Side-chain requirements for a nanobody against a GIN-domain adhesin head

A surface built largely from β-strands poses an awkward chemical problem. It displays acidic, basic and aromatic side chains close together, and a binder must cover them without burying an unpaired charge or crowding its own backbone. Such a surface formed the site on the present target, a putative auto-transporter adhesin head GIN domain-containing protein from unclassified Bacteroidota. All structures and effects described here were computed, and none rests on a binding measurement.

Target sequence: MKAKSIFCLAVFAMSVMLLSNCKKDRTKHSREISDAQNIRGIVVEGSWSVYLRQGEQSSAKIEYSAFLDDKIEARVDNDGYLYLKVRRSIGITRDDLKAIVTIPKIEYIKASGASHIHSEGVFEGKANKIELNGASKINSLTYRGNDIDMTLNGASRCNMSGVAERAKIEANGSSEATMPDFTTKTLEIYLNGSSDAFITITERATGKLSGASKLRYRGNADLSGVQLSGASSIQKAE

Starting nanobody sequence: DVQLQASGGGSVQAGGSLRLSCVASQNVDSIPAVGWYRQVPGSQRERVALILADDIEYAGSVEGRFTISRDNAKNSIYLQMNNLKPEDSAVYYCRANLDRPYWGQGTQVTVSS

A model of the two together, with the target as the first chain:
Amino acid sequence: MKAKSIFCLAVFAMSVMLLSNCKKDRTKHSREISDAQNIRGIVVEGSWSVYLRQGEQSSAKIEYSAFLDDKIEARVDNDGYLYLKVRRSIGITRDDLKAIVTIPKIEYIKASGASHIHSEGVFEGKANKIELNGASKINSLTYRGNDIDMTLNGASRCNMSGVAERAKIEANGSSEATMPDFTTKTLEIYLNGSSDAFITITERATGKLSGASKLRYRGNADLSGVQLSGASSIQKAE
Amino acid sequence: DVQLQASGGGSVQAGGSLRLSCVASQNVDSIPAVGWYRQVPGSQRERVALILADDIEYAGSVEGRFTISRDNAKNSIYLQMNNLKPEDSAVYYCRANLDRPYWGQGTQVTVSS
Repeated sequence: MKAKSIFCLAVFAMSVMLLSNCKKDRTKHSREISDAQNIRGIVVEGSWSVYLRQGEQSSAKIEYSAFLDDKIEARVDNDGYLYLKVRRSIGITRDDLKAIVTIPKIEYIKASGASHIHSEGVFEGKANKIELNGASKINSLTYRGNDIDMTLNGASRCNMSGVAERAKIEANGSSEATMPDFTTKTLEIYLNGSSDAFITITERATGKLSGASKLRYRGNADLSGVQLSGASSIQKAE
Repeated sequence: DVQLQASGGGSVQAGGSLRLSCVASQNVDSIPAVGWYRQVPGSQRERVALILADDIEYAGSVEGRFTISRDNAKNSIYLQMNNLKPEDSAVYYCRANLDRPYWGQGTQVTVSS
């Protein structure tokens, strides 16, 4: 009796799990986001795959698995920020949530959870802010502008290229800014925990490194303004 | 790094067709953005066709005449160019954007009246 009861419960539990997985409708649905004419920034929460392309006419489209139909928030607010959010649901993968966004310029990116952002084109700007939290990632973004502020938290990762006059990077936890093809004249940098950065600097850097963090850099810049503590280090790359 | 090898250019009369090919050093489905650009002397490269996460975009001047495609078994990206016009004459470059942009060498397309 006990052995049969345990086996029946395990088979029943496994059958329920299989039925739950079979019930998830992963048929792709698509919809355009209304009032997307003046997108200035993007706020992403959850496990989205976001694909940005530079283009003159703003637009946003989402593609998602049907089981998420009543769980998605995708809208542009009065200030021009596109919000892409999903209510907590079990079994979401990045193949279930995709956004394709055309935007002429971008002022602000915030990504949280495990969202990935990839882009195509060159994004120009005067002052831009990027915030990555959790396990969020920018896979590729080309920037050309004056000022850029970047904050990376958790285990987030940023891979960018391009140019700036002034860059500020704060990275915490186990975050990484891998940007050897990003050139800035000046850098203000704060790396904490086990965070790393790789960037090209042409004039000077200031800031503080702590913990086991590491700054790698290219260029003939003056890094004497960067304070080191803990097991942190600065290394000039070839 | 992604290596790209472009081919298939040549000379054709207006109204003719050409097919450009670009062989990549890795699976093209794993590359988020692949496309074709073109350049005439003295101008910047312009985007002609783009596949971004399976979404396809064309420049307005080529829409309806050009078709971009990819073949993962051959690690290849194609541009079928139909009803060619003299204005389509340019050096054509394939492009793949993964962690940064990678370019193939150009292939010349010349369309005569």

Residues were numbered sequentially along each chain, without an antibody numbering scheme. In the starting model, the nanobody's CDR2 lay against the target's Tyr51 and Arg53, while CDR1, CDR3 and framework Tyr37 gathered around the target's His118 and Glu120. Every edit was made in the nanobody, on the best design so far.

Design 1. The effect of changing alanine 53 to isoleucine, in CDR2, was a large drop in predicted target engagement. Alanine had packed against the target's Tyr51, whereas the isoleucine variant could not be placed on the target with confidence. The branched side chain probably needed more room than was available, and the starting design was kept.

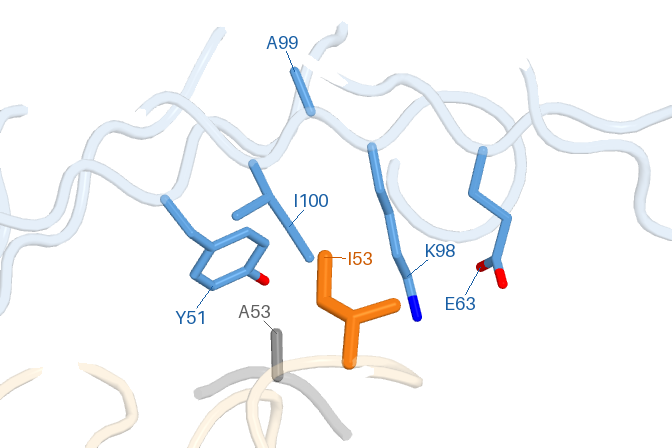
Alanine 53 to isoleucine near target Tyr51, Lys98 and Ile100, with the old side chain in gray, the new one in orange and target residues in blue. The close-ups each come from a single predicted structure, whose polar contacts are dashed; a bond that most other predictions lack is treated as absent in the text.

Design 2. In the variant combining leucine 50 to threonine (CDR2) with asparagine 97 to tyrosine (CDR3), predicted recognition was poorer. Thr50 hydrogen-bonded to the target's Glu120 but lacked leucine's packing on Arg53. Tyr97 traded asparagine's hydrogen bonds to target residues 118 to 120 and Ser140 for contacts with Glu120 and Gly121. Glu120 also lost its contacts with the binder's Ala33, Tyr37 and Arg95. Neither edit could be blamed separately, and both were dropped.

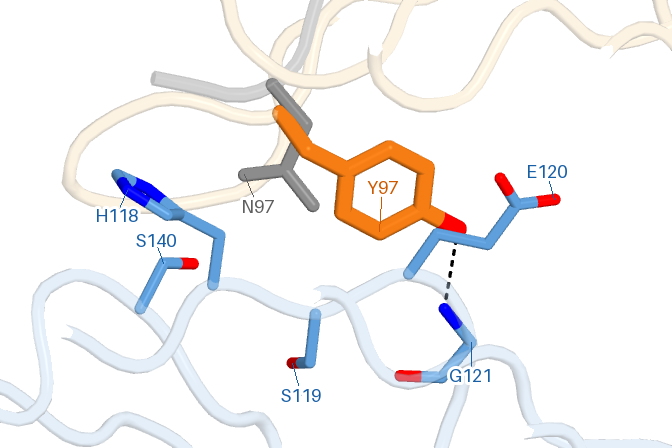
Asparagine 97 to tyrosine beside target Ser119, Glu120, Gly121 and Ser140.

Design 3. With leucine 52 changed to methionine (CDR2) and leucine 98 to tyrosine (CDR3), predicted affinity was higher than that of the best design so far. Leu52 had rested on the target's Tyr51 and Arg53; the longer, flexible methionine lay across Tyr51, Leu52, His118, Ser119 and Glu120 of the target. Position 98 only grazed the surface with either side chain. The wider packing offered a plausible explanation, although the edits were tested as a pair. Both were carried forward.

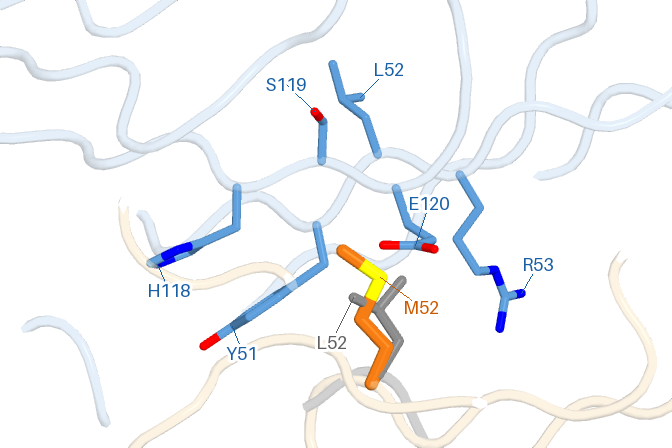
Leucine 52 to methionine among target Tyr51, Arg53, His118 and Glu120.

Design 4. Once arginine 100 to leucine was applied in CDR3, modelled binding was enhanced. The arginine, paired with the target's Asp181 at the start, by now only brushed Ser140. Leucine packed on the target's Asn159 and hydrogen-bonded to Ser140 through its own backbone, suggesting that a compact nonpolar residue seated the loop better. Meanwhile, framework Arg47 replaced the binder's Arg95 in the salt bridge to the target's Glu120, and the binder's Asn97 lost its hydrogen bond to that glutamate. The edit was retained.

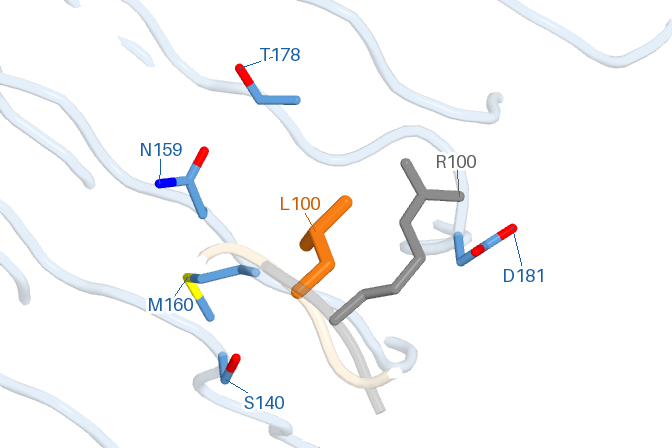
Arginine 100 to leucine near target Ser140, Asn159, Met160 and Asp181.

Design 5. Evaluation of alanine 53 to valine with aspartate 55 to glutamine, both in CDR2, placed predicted binding far below the best design so far. Ala53 had touched the target's Tyr51, and Asp55 had formed salt bridges with its Arg53 and Lys61. The variant gave no reliable complex. Added bulk, lost charge or both may have been responsible, and the pair was discarded.

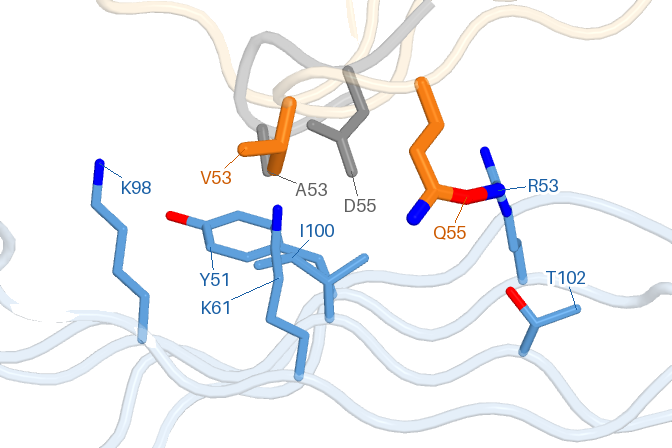
Alanine 53 to valine and aspartate 55 to glutamine near target Tyr51, Arg53 and Lys61.

Design 6. The binder was changed by glutamate 57 to tyrosine, at the end of CDR2, and an enhancement of predicted binding followed. Despite its complementary charge, the glutamate had scarcely reached the target's Arg53. Tyrosine packed against it, as did the binder's Leu50, and aromatic rings are well suited to lying along an arginine. This apparently outweighed the loss of Asp55's salt bridge to Arg53, some lost Met52 packing and the approach of the binder's like-charged Arg47. Tyr57 was kept.

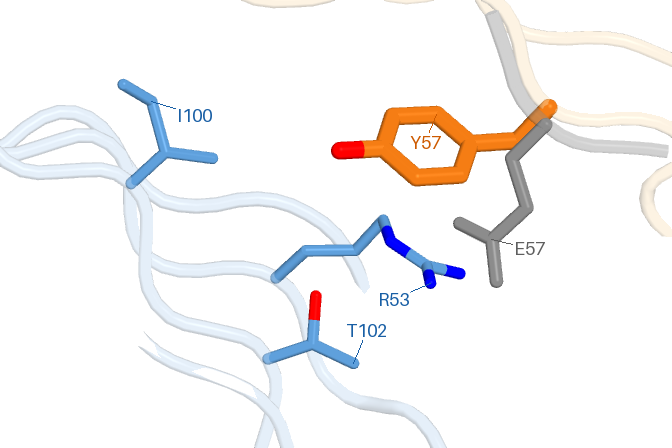
Glutamate 57 to tyrosine beside target Arg53, Ile100 and Thr102.

Design 7. Changing asparagine 97 to alanine left predicted engagement comparable to the best design so far. The asparagine had hydrogen-bonded to the backbone of the target's Ser119 and packed on Ser140, while alanine made only marginal contact. Those interactions were either dispensable or offset by other shifts, including a restored salt bridge from the binder's Arg95 to the target's Glu120. Asn97 remained.

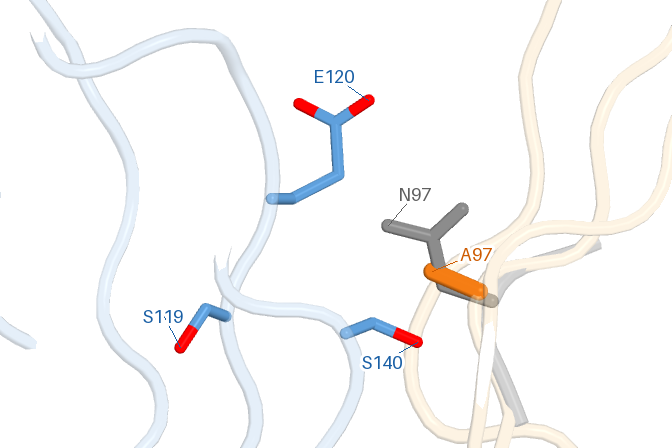
Asparagine 97 to alanine near target Ser119, Glu120 and Ser140.

Design 8. In the alanine 53 to phenylalanine variant, predicted recognition was much poorer. An aromatic ring might in principle have stacked on the target's Tyr51, where alanine had packed, but no credible binding arrangement emerged. As with isoleucine and valine, a shortage of space seemed the simplest reading. Alanine stayed.

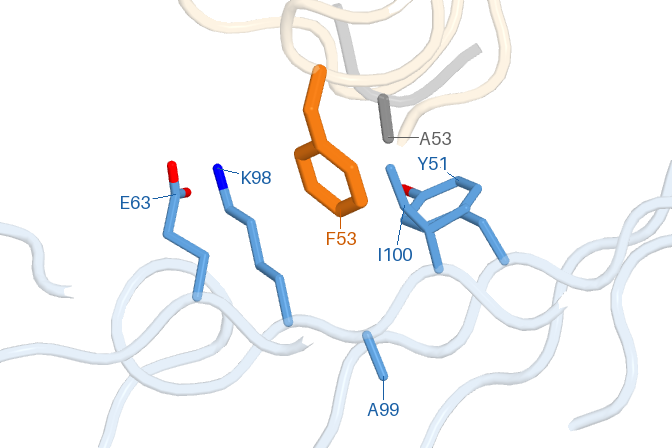
Alanine 53 to phenylalanine near target Tyr51, Lys98 and Ile100.

Design 9. For arginine 95 to lysine, in CDR3, computed affinity was higher than for the best design so far. Arginine had made only glancing contact with the target's Thr142, whereas lysine formed a salt bridge with Glu120. Since the charge was unchanged, the gain probably came from the smaller ammonium group fitting more easily beside an already well-surrounded carboxylate. The edit was carried forward.

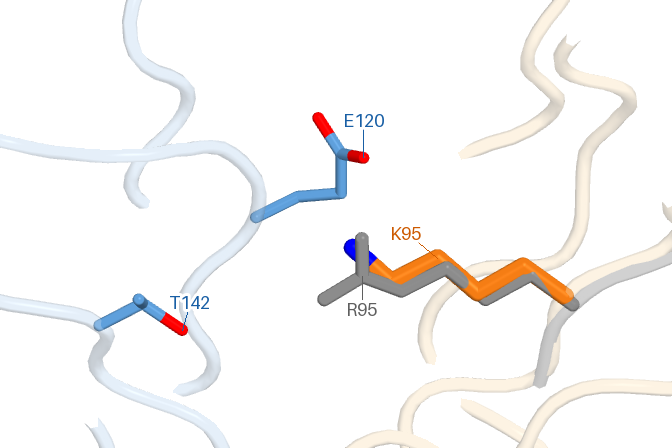
Arginine 95 to lysine with target Glu120 and Thr142.

Design 10. With aspartate 54 to tyrosine applied in CDR2, binding was predicted to be greatly reduced. Both side chains lay at the fringe of the target's Lys98, and the only contact lost was distant, between the binder's Leu100 and the target's Met160. The contacts did not explain so large an effect; loop shape or longer-range attraction to the lysine may have mattered. Asp54 was kept.

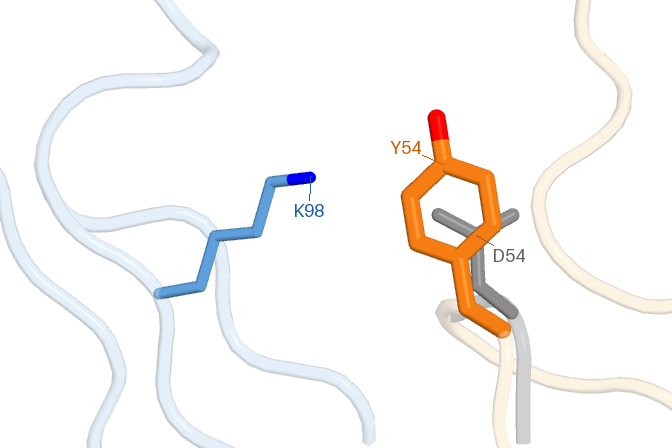
Aspartate 54 to tyrosine near target Lys98.

Design 11. Asparagine 97 to glutamate fell far below the best design so far in predicted binding. The hydrogen bond to the target's Ser119 backbone was lost, and the new carboxylate, although bonded to Ser140, sat against the like-charged Glu120. Backbone hydrogen bonds from binder residues 98 to 100 to Ser140 also disappeared. Because alanine had been tolerated, repulsion and a disturbed loop were likelier causes than the missing amide. The edit was rejected.

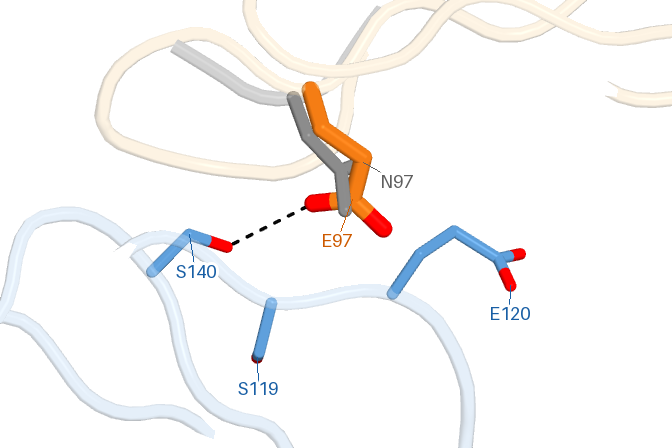
Asparagine 97 to glutamate beside target Ser119, Glu120 and Ser140.

Design 12. The binder was changed by alanine 33 to glutamate, in CDR1, and a severe impairment of predicted binding followed. Alanine had packed directly on the target's Glu120, and its replacement left no dependable model of the complex. A larger, acidic residue would presumably both crowd and repel that glutamate. Ala33 was preserved.

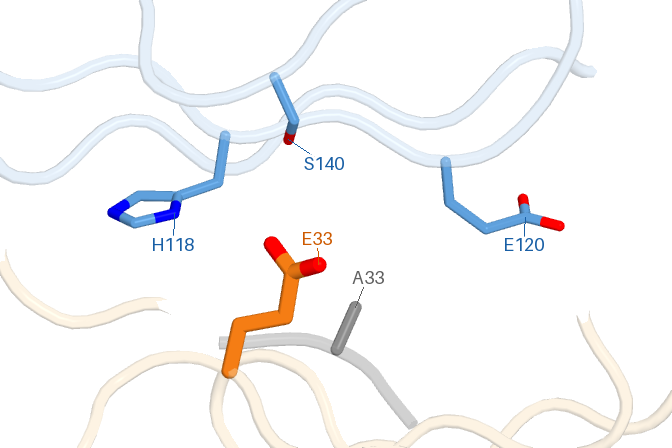
Alanine 33 to glutamate near target His118, Glu120 and Ser140.

Design 13. Reverting tyrosine 98 to leucine had essentially no effect on predicted engagement. Both residues hydrogen-bonded to the target's Ser140 through their backbone, which does not require a particular side chain. This suggested that methionine had supplied the gain in design 3, although the background had since changed. Tyr98 stayed in place.

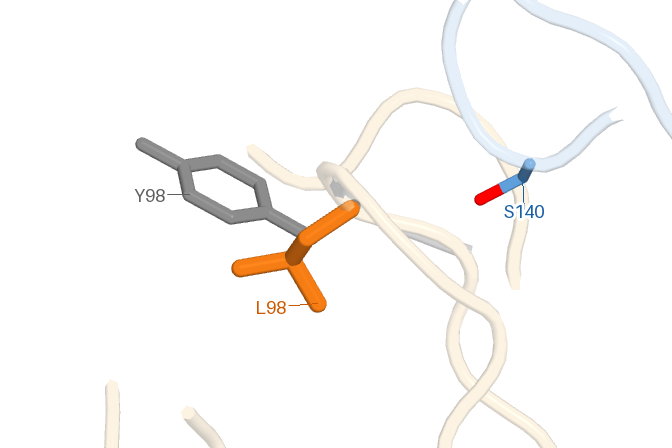
Tyrosine 98 to leucine beside target Ser140.

Design 14. In the variant pairing tyrosine 57 to aspartate with aspartate 99 to asparagine (CDR3), predicted recognition was poorer. Asp57 hardly reached the target's Arg53, on which tyrosine had packed. Asn99 kept the backbone hydrogen bonds to the target's Ser140 and added packing on Asn159. Loss of the ring was the likelier cause, consistent with design 6, but the edits were not separated. Neither was adopted.

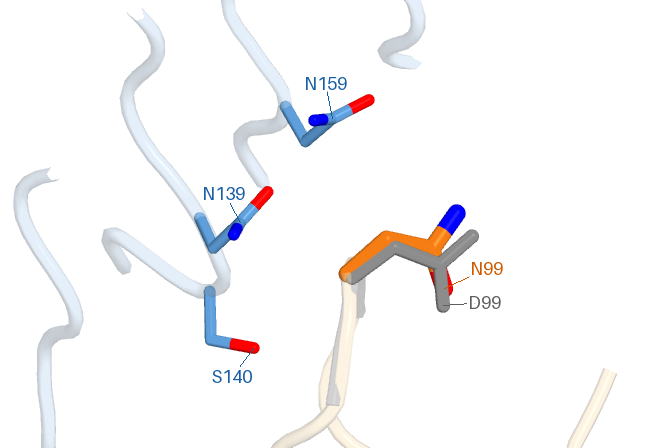
Aspartate 99 to asparagine near target Asn139, Ser140 and Asn159.

Design 15. For leucine 50 to asparagine, predicted affinity was far lower than for the best design so far. Leucine had packed on both Arg53 and Glu120 of the target, and the polar asparagine made little contact with either. CDR2 gained contacts elsewhere, but the binder's Ala33 withdrew from Glu120 and its Leu100 from the target's Met160 and Pro180. Leucine probably served as a nonpolar filler between the two charged side chains, and it was retained.

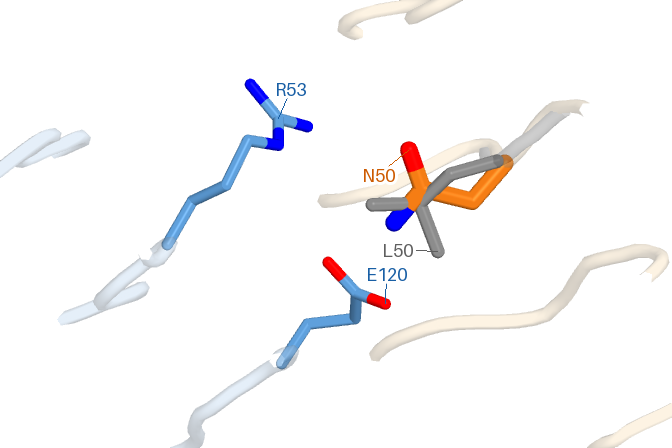
Leucine 50 to asparagine with target Arg53 and Glu120.

The best design overall was design 9, which carried Met52, Tyr57, Lys95, Tyr98 and Leu100. Its interface was modelled with confidence, and its predicted binding was far better than that of the starting nanobody.

Final sequence: DVQLQASGGGSVQAGGSLRLSCVASQNVDSIPAVGWYRQVPGSQRERVALIMADDIYYAGSVEGRFTISRDNAKNSIYLQMNNLKPEDSAVYYCKANYDLPYWGQGTQVTVSS

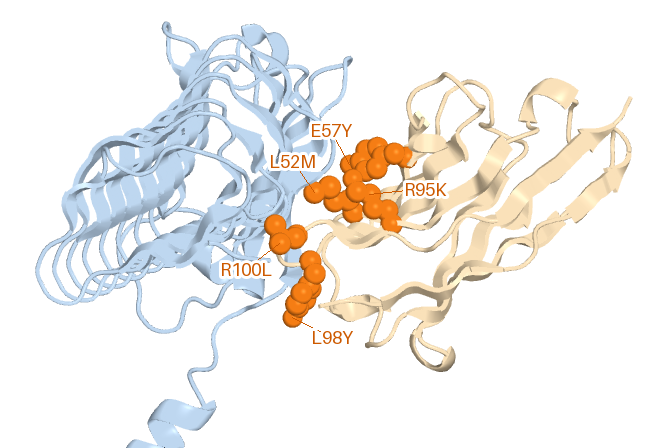
The final complex, with the target in pale blue, the binder in pale orange and side chains that differ from the start as orange spheres.

Taken together, the predictions favored a binder organized around three parts of the target. Glu120 was best met by Lys95, with a second salt bridge from Arg47, a hydrogen bond from Tyr37 and close packing from Ala33. The target's Tyr51 and Arg53 called for well-fitted nonpolar and aromatic residues: leucine at 50, methionine at 52, alanine at 53 and tyrosine at 57, with Asp55 pairing with the target's nearby Lys61. The target's Ser140 was held mainly by the CDR3 backbone, with Leu100 resting on the target's Asn159, Met160 and Pro180. In that loop, position 97 accepted asparagine or alanine, and position 98 tyrosine or leucine. The predictions disfavored acidic residues at 33 and 97, side chains larger than alanine at 53, polar replacements for Leu50 and, for reasons that remained unclear, tyrosine in place of Asp54.